# Mutations in a nanobody designed against the NAM8 RRM domain

A tryptophan on a β-strand is the landmark of this site on the RRM domain of NAM8 from Saccharomyces cerevisiae. Its broad indole ring lies near two leucines of a helix, with polar residues around them.

Target sequence: NQLYMGDLDPTWDKNTVRQIWASLGEANINVRMMWNNTLNNGSRSSMGPKNNQGYCFVDFPSSTHAANALLKNGMLIPNFPNKKLKLNWATS

Starting nanobody (VHH): EVQLVESGGGLVQPGRSLTLSCAASGFISSLNLIGWYRQAPGKQRELVAAILSDETIYADSVKGRFTISRDNAKNSIYLQMNSLRPEDTALYYCAAFSRGAPKMYWGQGTQVTVSS

A model of the two together, with the target as the first chain:
Amino acid sequence: NQLYMGDLDPTWDKNTVRQIWASLGEANINVRMMWNNTLNNGSRSSMGPKNNQGYCFVDFPSSTHAANALLKNGMLIPNFPNKKLKLNWATS
Amino acid sequence: EVQLVESGGGLVQPGRSLTLSCAASGFISSLNLIGWYRQAPGKQRELVAAILSDETIYADSVKGRFTISRDNAKNSIYLQMNSLRPEDTALYYCAAFSRGAPKMYWGQGTQVTVSS
Repeated sequence: NQLYMGDLDPTWDKNTVRQIWASLGEANINVRMMWNNTLNNGSRSSMGPKNNQGYCFVDFPSSTHAANALLKNGMLIPNFPNKKLKLNWATS
Repeated sequence: EVQLVESGGGLVQPGRSLTLSCAASGFISSLNLIGWYRQAPGKQRELVAAILSDETIYADSVKGRFTISRDNAKNSIYLQMNSLRPEDTALYYCAAFSRGAPKMYWGQGTQVTVSS
């Protein structure tokens, strides 16, 4: 019941992703962001803008919810008209 | 490059049964989901039943009444619909998801109408 969500804006955080899914009718999800700052090599300060790696994982309440969410792959995101959902099953 | 062709839709009375068929062709080796979605007038398309890898999943509204099955020799899946109700009236689509693309593939749909 977990999907990969790619092509994220680097500035998006967990709350942004939750808002996107809520606007699409999926409010009961858990989001795991993949951050560049967790890969910081010493010189980068945590005081600057925090950027994600371009993807996250989304846990849905059930496999049925996840399978329905896949219907939205390639759909334009309502509040981000230059972004399309890029979805796949997380077990790649 | 995956083609899905549905058949078996029609008009049936409440309480009766109907079997839908879907034949898949093309590059089907990368499909990890194959199954059935439906769309009733004025509603969003929703999952009915699917085979995800080796597990079956069903919408709560159809559990115990509908059964999905697969014939790998014929590259076909079937939806046995028992105890049909008027609320099952919808356009039923065979669907498949390719992990490699990634992409959802759709058939043209077959209408199921449950009415006296």

All structures here are predictions, and every change in binding is judged computationally from the modelled interface, not measured. Numbering is sequential along each chain and follows no antibody scheme.

At the start, binder N32 (CDR1), L52 (CDR2), F97 and R99 (CDR3) surround the target tryptophan, W89. Binder F97 and M104 meet target L70, framework residues Y37 and W106 cover target L71, and binder L47, I57 and Y58 lie by target S63 and T64. Each variant is made from, and compared with, the incumbent: the best design so far.

## Variant 1

With L52F, A59L, F97Y and K103E, computed binding goes down sharply. In the incumbent, binder L52 and F97 both rest on target W89, so enlarging them may crowd the indole. The variant has no reliable placement, however, and the cause remains open.

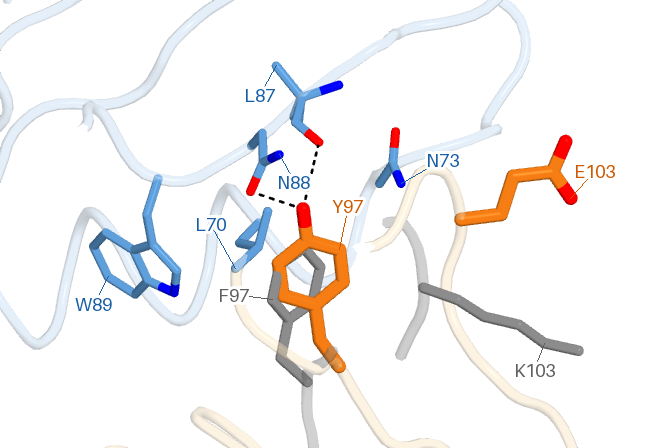
F97Y and K103E near target L70, N88 and W89, with old side chains in gray, new ones in orange and target residues in blue. Throughout, dashed lines are the polar contacts of just the one model drawn; a bond that most other predictions lack is treated as absent in the text.

## Variant 2

P102N and M104F raise computed binding greatly, and this variant becomes the incumbent. Binder P102 only leans on target N88, whereas N102 also hydrogen-bonds to the target L87 backbone and, through its own backbone, to target N73. Binder F104 extends the methionine's contact with target L70 to L71. Replacing proline frees a backbone NH, and a phenyl ring suits a pair of leucines; either mutation or both may account for the gain.

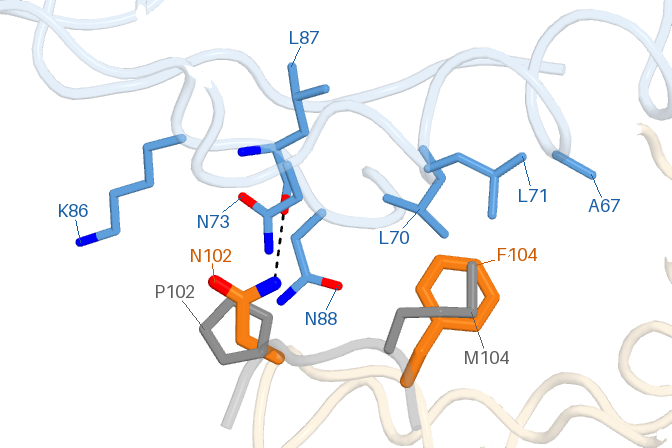
P102N and M104F beside target L70, L71, N73, L87 and N88.

## Variant 3

Computed binding goes down with F97H and N102G. Binder H97 gains a hydrogen bond to target W89 but leaves N88, while G102 loses the bonds to target N73 and L87. Binder N32 also slips off W89. A more polar ring and a more flexible loop could each contribute.

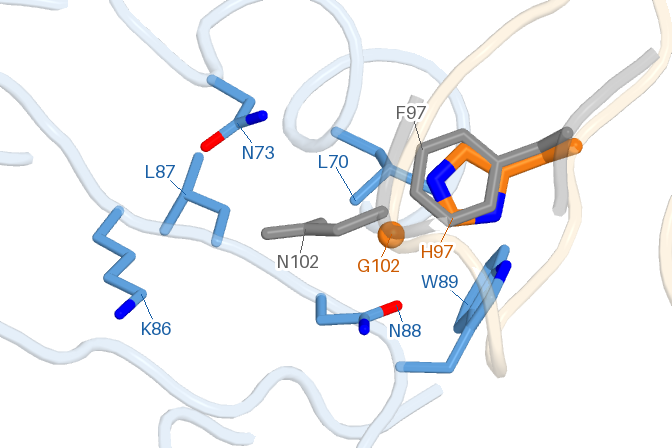
F97H and N102G with target L70, N73, L87, N88 and W89.

## Variant 4

S53W, F97Y, N102H and F104Y send computed binding far down. Contacts are added: binder W53 reaches target T91 and S92, Y97 and H102 hydrogen-bond to target N88, and Y104 bonds to the target A67 backbone. Yet position 102 loses its bonds to target N73 and L87, and binder R99 leaves T91. The new bonds may not repay these losses or the cost of burying hydroxyls.

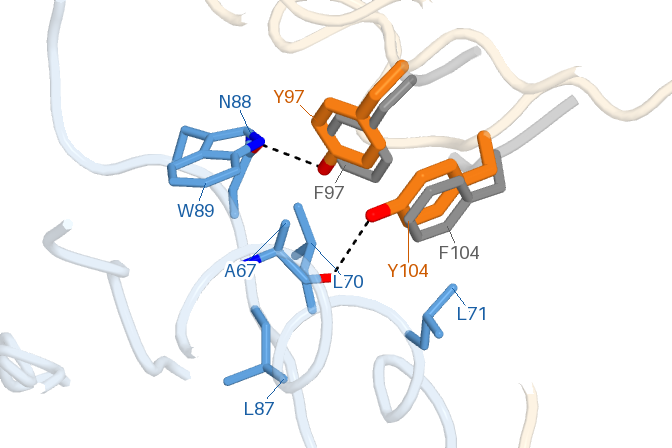
F97Y and F104Y near target A67, L70, L71 and N88.

## Variant 5

A large fall in computed binding follows L33Y, L52I, E55R and F97N. The complex is too uncertain to read new contacts. Binder F97 spans target L70, N88 and W89 in the incumbent, and a small, polar asparagine plausibly cannot fill that space, though its effect is not isolated.

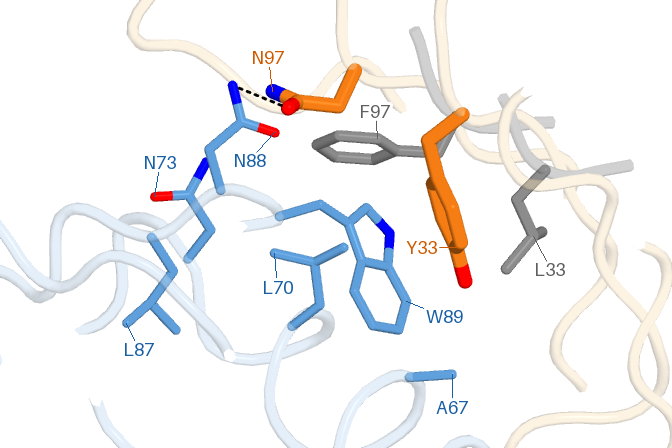
F97N and L33Y with target A67, L70, N88 and W89.

## Variant 6

Together, L33Y, S53T, R99T and F104Y lower computed binding steeply. Binder Y33 gains packing on target W89 and a hydrogen bond to T91, but T99 lacks the arginine's bond to the target W89 backbone. Unmutated binder residues N32, Y37 and N102 also lose contacts, suggesting that the disturbance spreads across the interface.

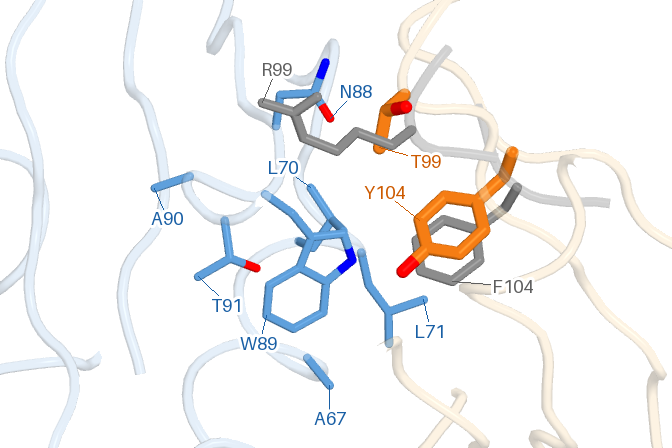
R99T and F104Y beside target L70, L71, W89 and T91.

## Variant 7

Computed binding drops heavily with L52I, F97Y, R99S and N102A. Binder I52 still touches target W89, and Y97 exchanges packing on target N88 for a hydrogen bond. Binder S99 and A102 keep their own backbone bonds but no longer bond to the target backbone at W89 and L87, probably because their side chains are too short.

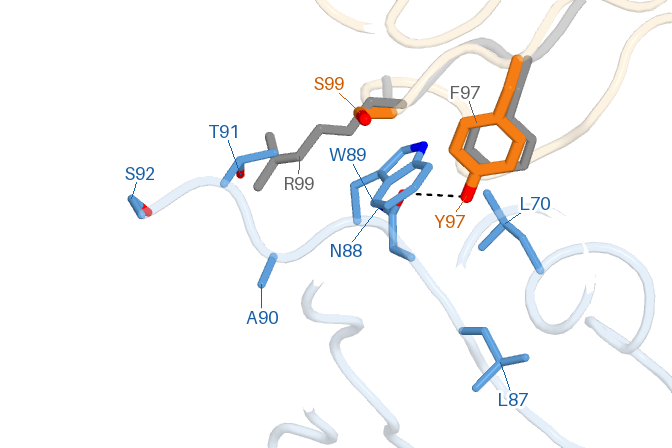
F97Y and R99S near target L70, N88, W89 and T91.

## Variant 8

E55D, I57N, A59N and N102H take computed binding down by a wide margin. No dependable binding geometry emerges. The mutations replace binder I57, which rests on target S63, and N102, which links target N73 and L87, so damage in either region is possible.

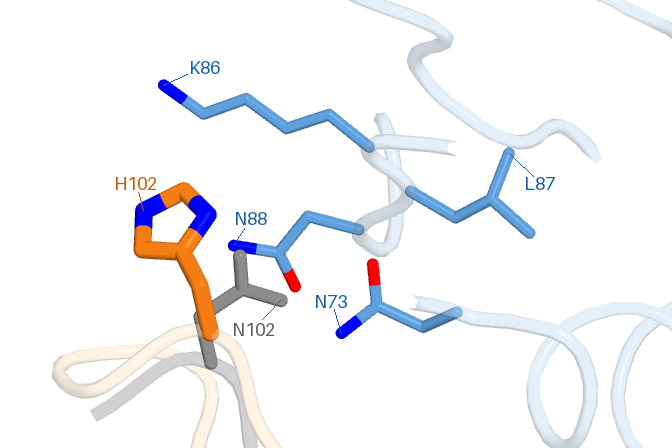
N102H with target N73, K86, L87 and N88.

## Variant 9

For F97S with R99F, computed binding goes down sharply. The nanobody cannot be placed with confidence. Serine removes the ring between target L70 and W89, and phenylalanine has no side-chain donor to replace the arginine's bond to the W89 backbone. A ring at binder position 99 seems no substitute for one at 97.

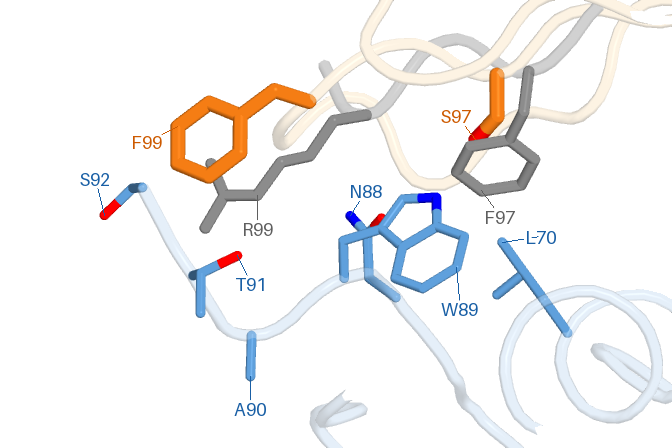
R99F and F97S beside target L70, N88, W89 and T91.

## Variant 10

L33V, Y58H, A59Y and N102L leave computed binding far lower. Leucine cannot reproduce the side-chain hydrogen bonding of binder N102, and tyrosine adds bulk where binder A59 grazes target T64. Both explanations are tentative, since the variant's position on the target is unresolved.

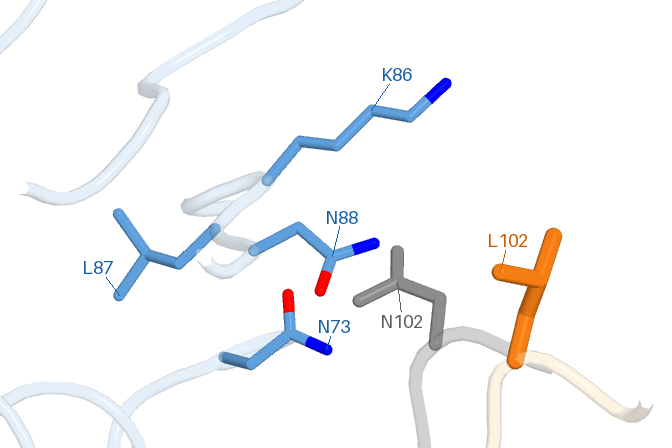
N102L, laid onto the incumbent's pose, near target N73, L87 and N88.

## Variant 11

Computed binding falls steeply with I57T and R99Y. Binder T57 stays on target S63 and adds a hydrogen bond to T64. Binder Y99 lies against target N88, W89 and T91 but loses the bond to the W89 backbone. Extra packing may be a poor trade for that bond, although I57T could share the responsibility.

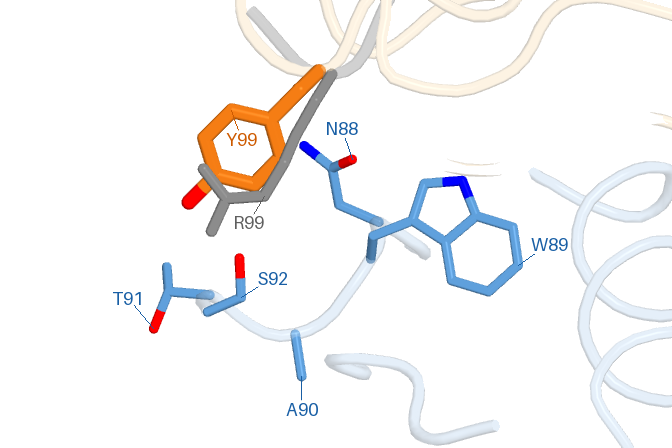
R99Y with target N88, W89 and T91.

## Variant 12

S53V, I57M, N102D and F104S bring a large decrease in computed binding. The model yields no trustworthy arrangement. Chemically, aspartate lacks the amide donor of binder N102, and serine is too small to cover target L70 and L71 as binder F104 does.

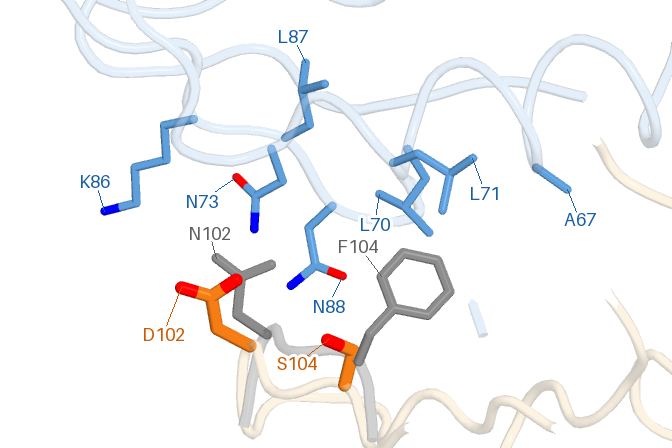
N102D and F104S, laid onto the incumbent's pose, near target L70, L71, N73 and L87.

## Variant 13

With N32S, F97Q, R99S and K103R, computed binding goes far down. Binder S32 and Q97 find hydrogen bonds to target N88 and the L87 backbone, respectively, but positions 32, 97 and 99 all lose their hold on target W89. Binder N102 also gives up its bond to L87. Uncovering the indole is a plausible part of the cost.

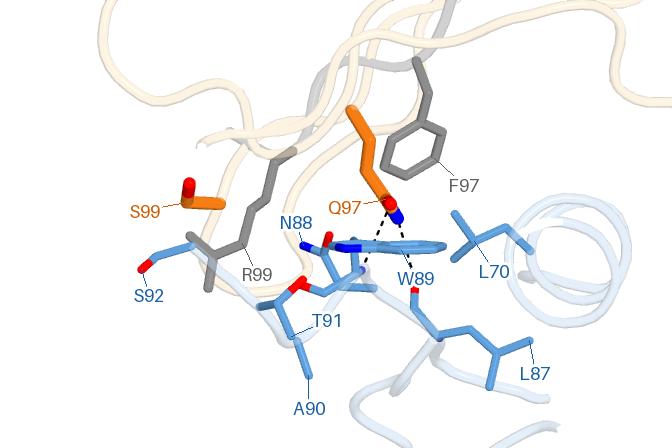
F97Q and R99S beside target L70, L87, N88 and W89.

## Variant 14

L52I and R99S lower computed binding. Binder I52 retains contact with target W89, while S99 gains a bond to target N88 but loses the W89 backbone bond and T91 packing. Elsewhere, binder L33 and Y37 gain packing as N32 and N102 lose it. Serine's short reach may matter, but these mixed changes give no single explanation.

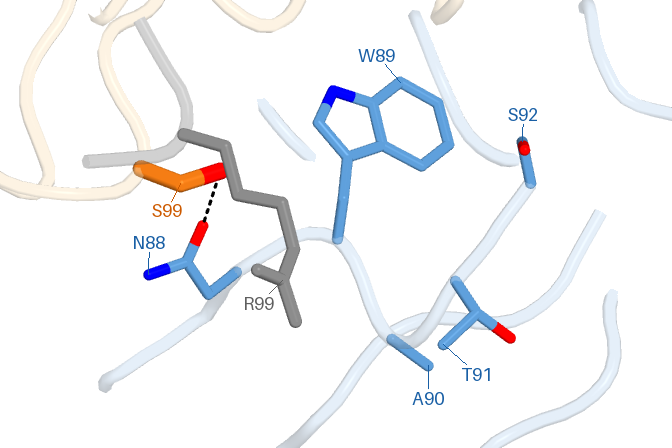
R99S near target N88, W89 and T91.

## Variant 15

Computed binding goes up with L31F, N32R, R99Q and N102A, which join F104 in a new incumbent. Binder R32 lies on target W89, as the asparagine does, and F31 makes no lasting contact. Binder Q99 gives up target T91 but preserves the bonds to N88 and the W89 backbone, consistent with a long side chain ending in a polar group. Binder A102 keeps only its backbone bond to target N73. With no contact added, the contacts do not explain the gain.

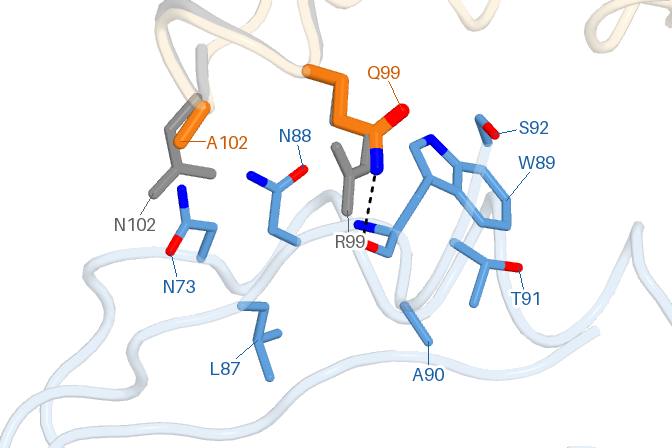
R99Q and N102A with target N73, L87, N88 and W89.

## Variant 16

L33H and Y58K move computed binding down. Binder L33 only brushes the target, whereas H33 packs against and hydrogen-bonds to target W89; binder K58 keeps the backbone bond to target T64. The contacts show no clear loss, though burying a polar histidine or removing the tyrosine ring might be costly.

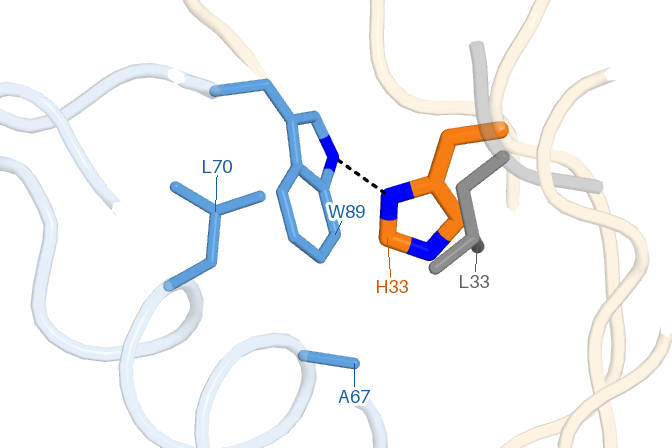
L33H beside target A67, L70 and W89.

## Variant 17

R32L, I57T, Q99H and F104E cut computed binding severely. The predicted placement is too doubtful for contacts to be assigned. Glutamate would bring a charge to target L70 and L71, a likely mismatch, but binder R32 and Q99, both partners of target W89, change at the same time.

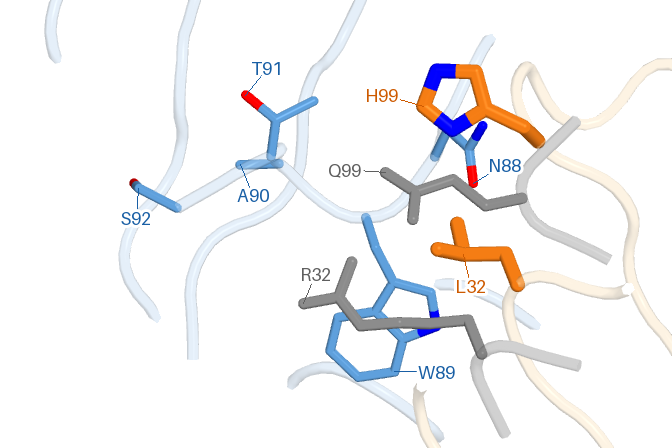
R32L and Q99H near target N88, W89 and T91.

## Variant 18

Computed binding goes down greatly with L52H, Y58T, Q99Y and A102Q. Binder H52 remains on target W89, and Y99 and Q102 add packing on target N88. However, binder T58 loses the backbone bond to target T64, and Y99 loses the bond to the target W89 backbone, as in variant 11. These losses may outweigh the added packing.

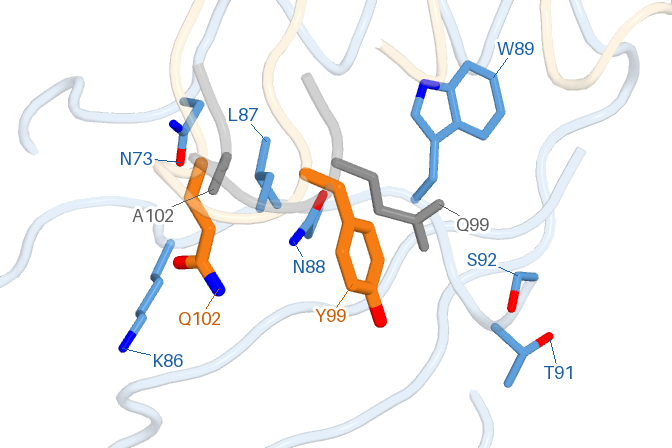
Q99Y and A102Q with target N73, N88 and W89.

## The final design and what the target wants

The best design is variant 15, which differs from the start by L31F, N32R, R99Q, P102A and M104F. Its computed binding is far higher than that of the starting nanobody, and its interface is predicted with moderate confidence.

Final sequence: EVQLVESGGGLVQPGRSLTLSCAASGFISSFRLIGWYRQAPGKQRELVAAILSDETIYADSVKGRFTISRDNAKNSIYLQMNSLRPEDTALYYCAAFSQGAAKFYWGQGTQVTVSS

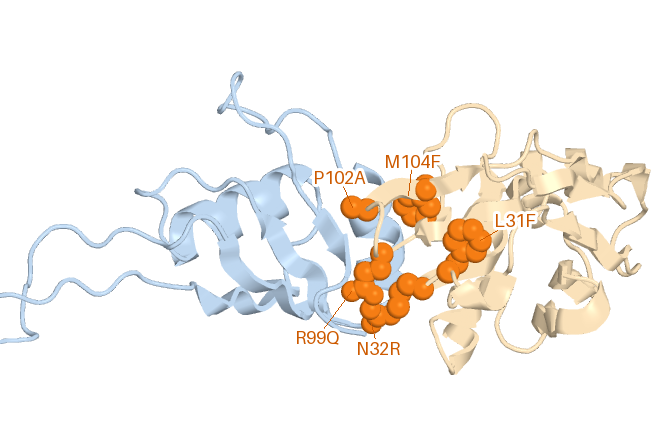
The final complex, with the target in pale blue, the binder in pale orange and side chains that differ from the start as orange spheres.

The predictions favor a nonpolar center covering target L70, L71 and W89. Binder F97 bridges the helix and strand, F104 covers both leucines, and L52 and R32 flank the tryptophan. Framework residues Y37, L47 and W106, together with binder I57 and Y58, hold the target helix. Every variant that replaces F97 or F104, even with tyrosine, has lower computed binding, although each carries other mutations too.

At the edge of this center, the predictions favor hydrogen bonds involving the backbone. Binder position 99 appears to suit a long, flexible donor, arginine or glutamine, that reaches the target W89 backbone. Position 102 appears to suit a residue whose backbone can bond to target N73; asparagine and alanine both occur in improved designs, though that bond alone does not ensure a gain.

The predictions argue against small or polar replacements for the binder's phenylalanines at 97 and 104, short or aromatic side chains at 99, and new hydrogen bonds acquired at the expense of existing contacts. Because no variant tests a mutation alone, these preferences are inferences from combinations.